# Designing a minibinder against a Dendrolimus odorant binding protein

A tryptophan, the only one in this odorant binding protein from Dendrolimus, marked the site where a 91-residue helical minibinder was placed. All structures and outcomes here were computed, and none was confirmed by experiment.

Target sequence: MKIQIVVLFSILVVVSRAERTPYHLPEKETENLLQVGSQCLTETNVPTETWDAIKKDKYEHDDIYKKFLFCMMTKLEFVDDQGHPIKNKLYGTFKEDDLKKVIDKCGADPKGDTPVDVTYSFYKCCIDNTNIRIAI

Starting binder: SEEERQRRQIRRLIRLARRLKREFRRMPRREREEFERLEREFMDVRGKDPRKAERVARKLQRIMAKHGVVESPDELTPQQFLTLLQIAFLV

A model of the two together, with the target as the first chain:
């Protein structure tokens, strides 16, 4: 009986990843995001073959991805050059109280050995604690 | 101002990128494959051979002009064209 119960609990329940809710930015912020994206694709030398995977958020979060993310976040002024979140800029873009609470929670003490890692830790915390994706 | 000029320029490139994405889906398979081949060639030579990068960008814009995305093969500089391609992947 106990062995059978353990086998039943070992059956993995595949929880389908919920599709994220589109979050629409104002046109001006969307234009800035795309301009910064273009600049950062160039500055971080992201291989052309990986652009589509980055757009679909299906690219492995390796060092290249993290450097691209850091470039984006600093140019958008969402983090400073140490990777620490700039709350007034983030609140200016993400206005809902539930999003602001996640920004506060994730931004309190993001961990990392470098500004790139600190930024990624903050970002990862935010995406794990929200159900949005930026709609372009 | 210079800031306003730059903002108008990026808005134009965004409109062109969205149009390119729509028209690319409607291209015959052989033309899409040729466009993708030239796109790879452009990305390979830009920053290395400016004259060749300009010639390849013109070939790509000729295809785009055929499909009404741009008005002529010389509409965009190589730098503007790079920005266009990057935005087209992001949108």

On binder helix 4, Phe89 lay against target Trp51, Leu90 covered target Leu34, Gly37 and Leu41, and Gln86 hydrogen-bonded to target Ser38 and Thr42. Helix 1 met the target's Glu31, Leu34 and Gln35, and helix 2 its Thr48 and Trp51. Each step mutated the best design so far, the parent, and was judged against it.

## Step 1: T83S/F89Y

All told, the T83S/F89Y variant was predicted to bind more weakly, and was dropped. Binder Ser83 gained a hydrogen bond to target Ser38, but the pose shifted, and Tyr89 lay against target Lys55 instead of Trp51. Losing the contact between the rings may have mattered, though neither mutation was tested alone on this parent.

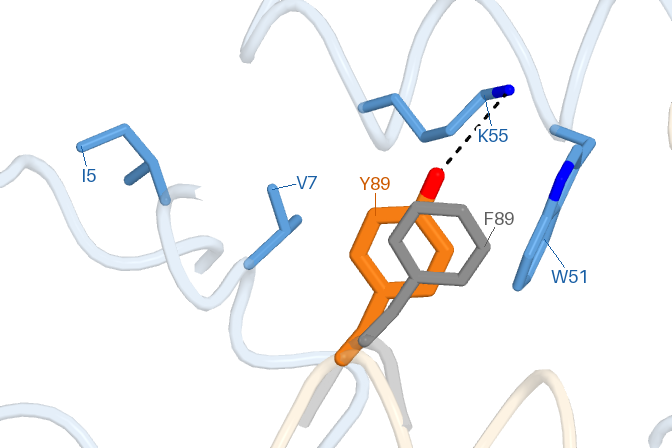
F89Y near target Trp51 and Lys55, with the old side chain gray, the new one orange and target residues blue. Here and below, any dashes link polar atoms that lie close in one sampled model; the text goes by what most predictions agree on, which may be fewer bonds.

## Step 2: R18Y/L90K

R18Y/L90K gave a far worse binder in the prediction, with no reliable placement on the target, so the parent stayed. Binder Arg18 had only grazed target Ile136, whereas Leu90 had covered the patch around target Leu34 and Leu41. A charge on that greasy surface seemed the likelier problem.

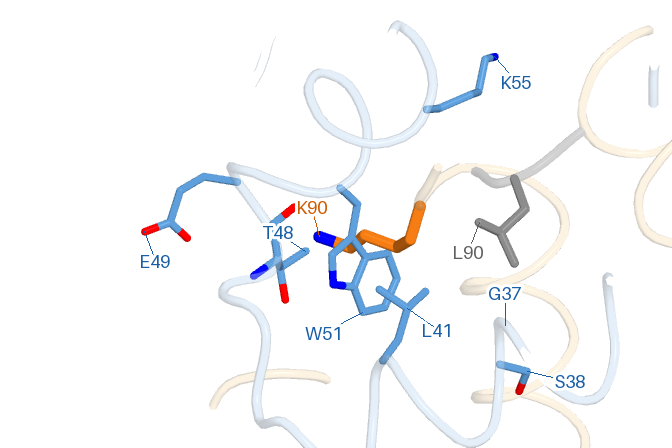
L90K with target Gly37, Leu41, Trp51 and Lys55.

## Step 3: F89L

With F89L, the modelled binder ended up binding worse, and Phe89 was retained. The leucine still reached target Trp51 and also met Lys55, but the pose moved, and binder Gln86 lost a hydrogen bond to target Ser38. The flat ring may have steadied this arrangement better than a branched side chain.

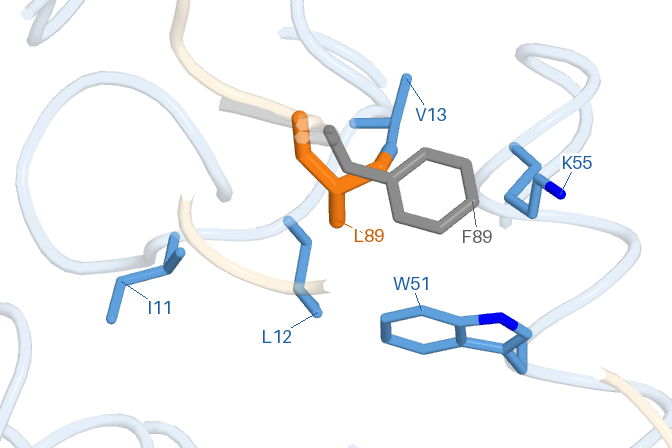
F89L beside target Trp51 and Lys55.

## Step 4: R11K/K21E

Our model suggested that R11K/K21E severely hindered recognition of the target, and the pair was discarded. Binder Arg11 had formed a salt bridge with target Glu31, while binder Lys21 had sat near the like-charged target Lys55. Keeping one charge and reversing the other looked harmless, yet no dependable complex emerged; the contacts did not explain it.

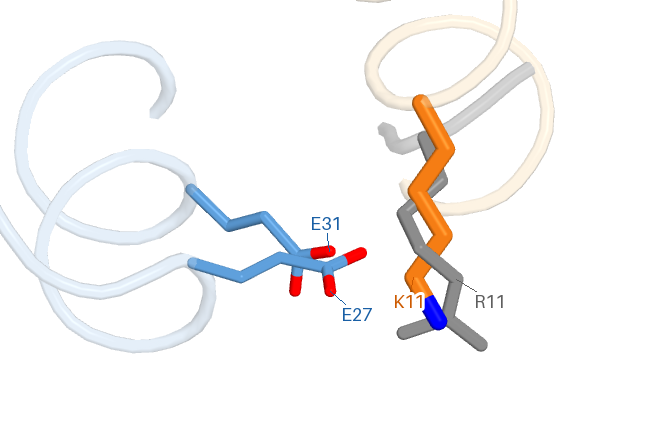
R11K with target Glu27 and Glu31.

## Step 5: R11L/F89E

Predicted binding with R11L/F89E worsened sharply, leaving no trustworthy pose, and the parent stood. Leucine could not replace binder Arg11's salt bridge to target Glu31, and glutamate put a charge where Phe89 had met target Trp51. Either could have been responsible.

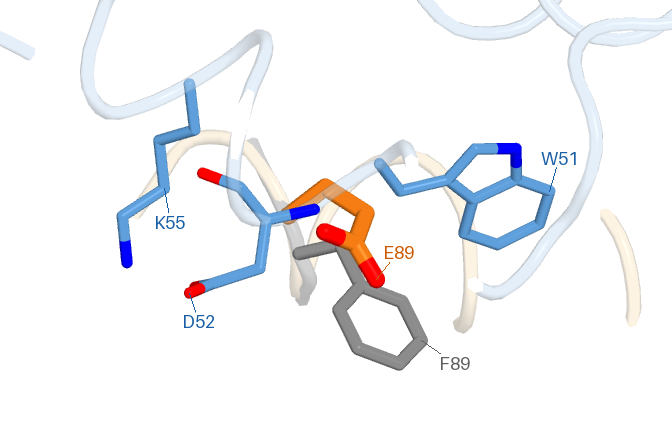
F89E near target Trp51, Asp52 and Lys55.

## Step 6: L82M/I87K

The L82M/I87K variant was expected to bind far more weakly, and was set aside. It could not be placed with confidence, although binder Leu82 and Ile87 had only brushed target Thr42 and Leu34, respectively. Lysine may have been unwelcome beside the hydrophobic patch, or helix 4 may have been disturbed.

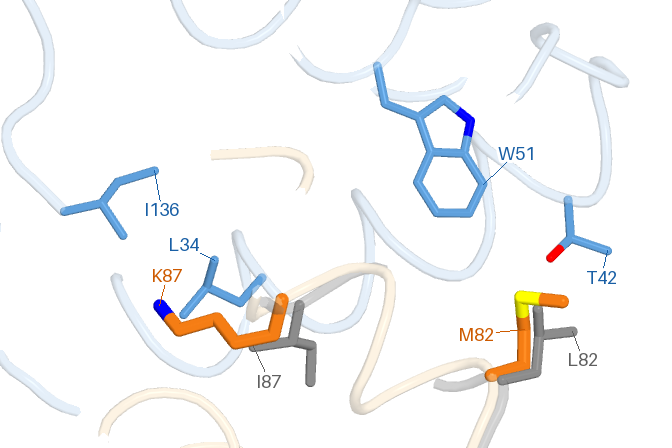
L82M/I87K with target Leu34, Thr42, Trp51 and Ile136.

## Step 7: I14R/L90G

I14R/L90G made a much worse predicted binder and was not kept. Binder Arg14 touched target Leu34, as isoleucine had, and added a salt bridge to target Glu27. Gly90, however, had no side chain to cover the hydrophobic patch, and the pose shifted. Glycine may also have loosened the end of helix 4.

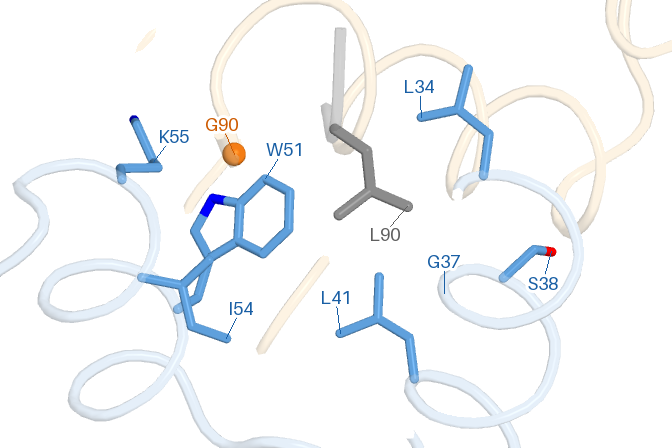
L90G with target Leu34, Gly37, Leu41 and Trp51.

## Step 8: I10D/L90Q

As for I10D/L90Q, the binder ended up binding far worse in the model, without a credible pose, so the parent remained. Binder Ile10 had rested on target Gln35, and Leu90 on the hydrophobic patch. Both replacements were polar, and were probably costly to strip of water at these positions.

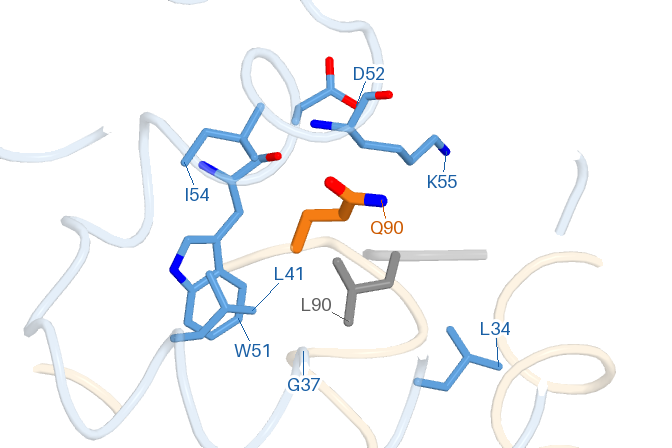
L90Q near target Leu34, Leu41, Trp51 and Lys55.

## Step 9: Q86F

Our model suggested that Q86F enhanced recognition, and this variant became the parent. Binder position 86 gave up its hydrogen bonds to target Ser38 and Thr42, and the new ring settled among target Leu34, Gly37, Leu41 and Phe68. Gly37, lacking a side chain, probably left room for it.

The binder shifted as well. Phe86 now occupied Leu90's former patch, Leu90 moved to target Trp51, Ile54 and Lys55, and helix 2 gained hydrogen bonds to target Thr48 and Trp51.

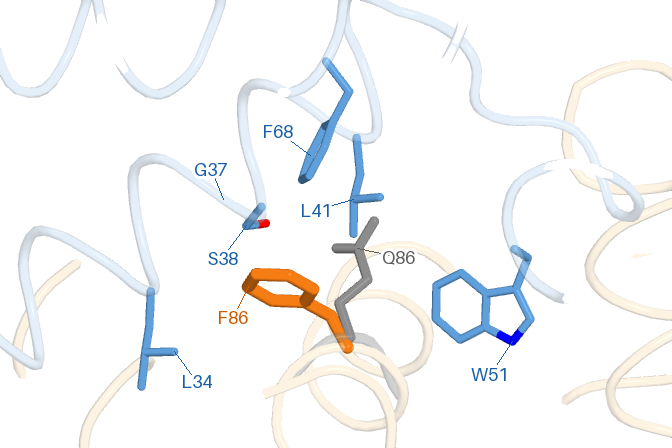
Q86F with target Leu34, Gly37, Leu41 and Phe68.

## Step 10: F81M/L90F

Computed binding with F81M/L90F improved, and both mutations were carried forward. Binder position 90 left target Trp51 for the target's Leu33, Leu34, Ile134 and Ile136, forming a main-chain hydrogen bond with the last. Binder position 81 made no consistent contact before or after, so the ring in this hydrophobic cluster was the likelier cause, though it was not isolated.

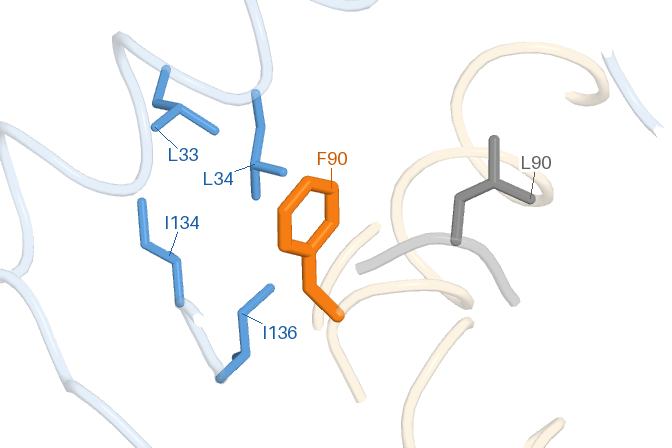
L90F with target Leu33, Leu34, Ile134 and Ile136.

## Step 11: M43R

All told, the M43R variant was modelled as binding much more weakly, and was rejected. Met43, on binder helix 2, had lain against target Thr48 and Trp51. Arginine still met both and formed a salt bridge with target Asp52, but it came close to target Lys55, and binder Glu39 lost its hydrogen bond to the tryptophan. Repulsion and disturbed neighbours may have outweighed the new ion pair.

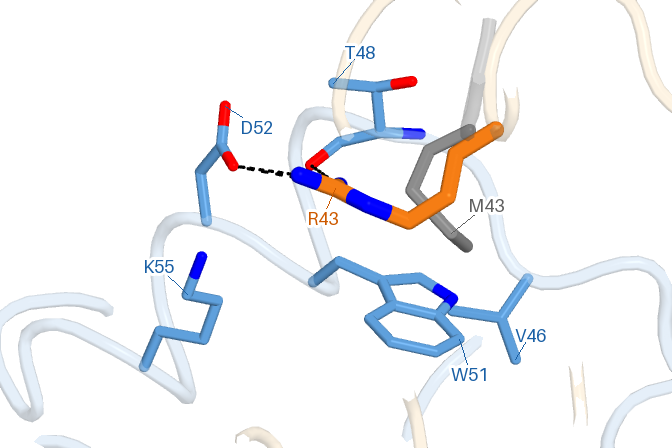
M43R beside target Thr48, Trp51, Asp52 and Lys55.

## Step 12: R7I

R7I yielded a far worse binder by prediction, so Arg7 stayed. Both side chains merely skimmed the target near its Glu31, which explained little. Further away, binder Phe86 lost touch with target Phe68, and Met43 with target Thr48, hinting at an indirect effect.

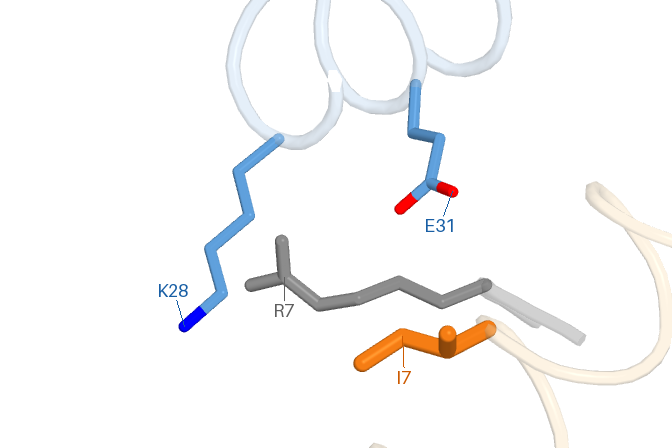
R7I near target Lys28 and Glu31.

## Step 13: R18K

With R18K, the binder was predicted to bind about as well as before, and the parent was unchanged. Lysine, like arginine, only grazed target Ile136, as one might expect of a charge-preserving swap at the rim.

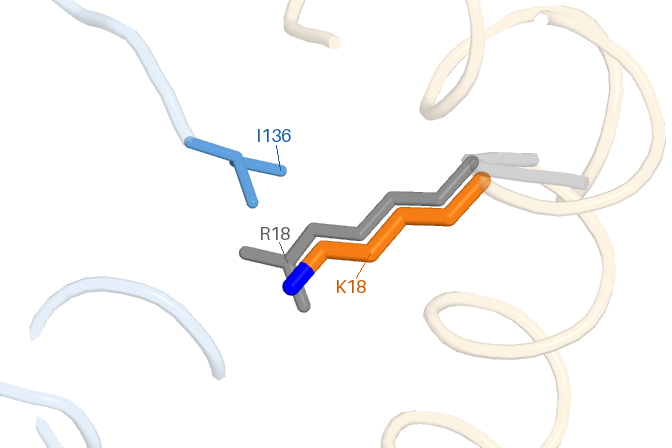
R18K beside target Ile136.

## Step 14: I10M/F89Q

The model suggested that I10M/F89Q enhanced recognition, giving a new parent. Binder Met10 lay on target Glu31, Leu34 and Gln35, just as isoleucine had. Gln89 kept the phenylalanine's contacts with target Trp51 and Lys55 but not with target Ile54. The contacts offered no clear reason for the gain, and neither mutation could be credited alone.

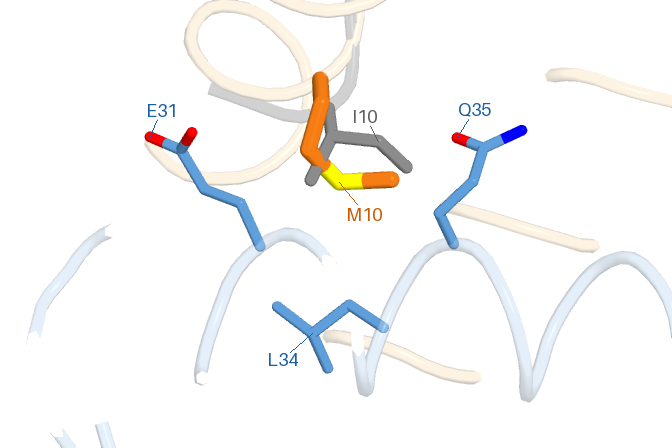
I10M with target Glu31, Leu34 and Gln35.

## Step 15: R11W/L85V

Modelled binding with R11W/L85V worsened greatly, and neither mutation was kept. Binder Arg11 had by now been barely engaged, whereas Trp11 pressed against target Glu27 and Glu31. Val85 still met target Trp51, as leucine had, but binder Phe86 no longer did. A bulky ring over acidic residues could have been costly, as could valine's poor fit to a helix.

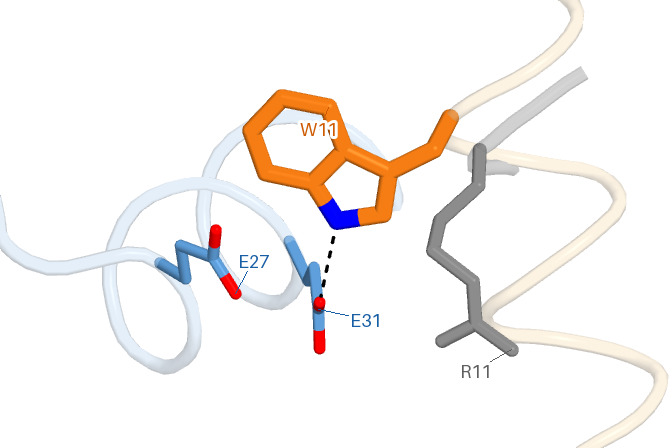
R11W with target Glu27 and Glu31.

## Step 16: Q89Y

The Q89Y variant was predicted to bind about as strongly as the parent, which stayed. Tyrosine left target Trp51, kept target Lys55, and reached the target's Ile54 and Arg17. The exchanges apparently balanced, suggesting that in this pose binder position 89 had little use for a ring.

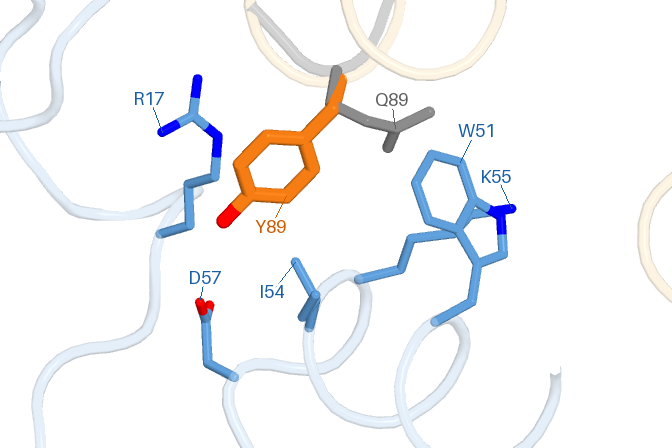
Q89Y near target Arg17, Trp51, Ile54 and Lys55.

## Step 17: L85M/F90V

L85M/F90V produced a far worse computed binder and was discarded. Binder position 85 stayed on target Trp51, but Val90 touched only target Ile136, losing the main-chain hydrogen bond and the target's Leu33, Leu34 and Ile134. Valine was probably too short to span the cluster, although Met85 may have contributed.

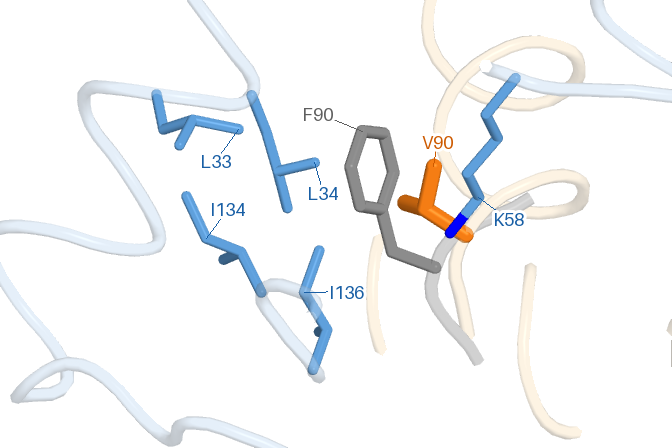
F90V with target Leu33, Leu34, Ile134 and Ile136.

## The final design and what the target wants

The best design came from step 14 and carried I10M/F81M/Q86F/F89Q/L90F. It was predicted to bind far better than the start, with a confidently modelled interface.

Final binder: SEEERQRRQMRRLIRLARRLKREFRRMPRREREEFERLEREFMDVRGKDPRKAERVARKLQRIMAKHGVVESPDELTPQQMLTLLFIAQFV

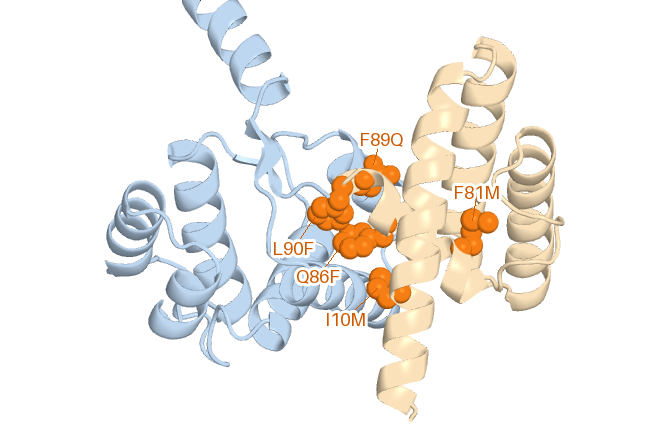
The final complex, with the target pale blue, the binder pale orange and side chains that differ from the start as orange spheres.

Above all, the predictions favored large hydrophobic side chains on binder helix 4: Phe86 over target Gly37, reaching the target's Phe68 and Met72, and Phe90 among target Leu33, Leu34, Ile134 and Ile136. Around target Trp51, they favored nonpolar Met43 over arginine, with binder Leu85 and Glu39 alongside. Binder position 89 accepted glutamine or tyrosine once both rings were in place. On helix 1, nonpolar Met10 and Ile14 covered target Leu34.

The predictions argued against replacing binder Arg7 with isoleucine, however peripheral it looked. On the evidence of paired mutations only, they also disfavored small, polar or charged residues at binder position 90, aspartate at 10, lysine at 87, glutamate at 89 and the replacement of Arg11.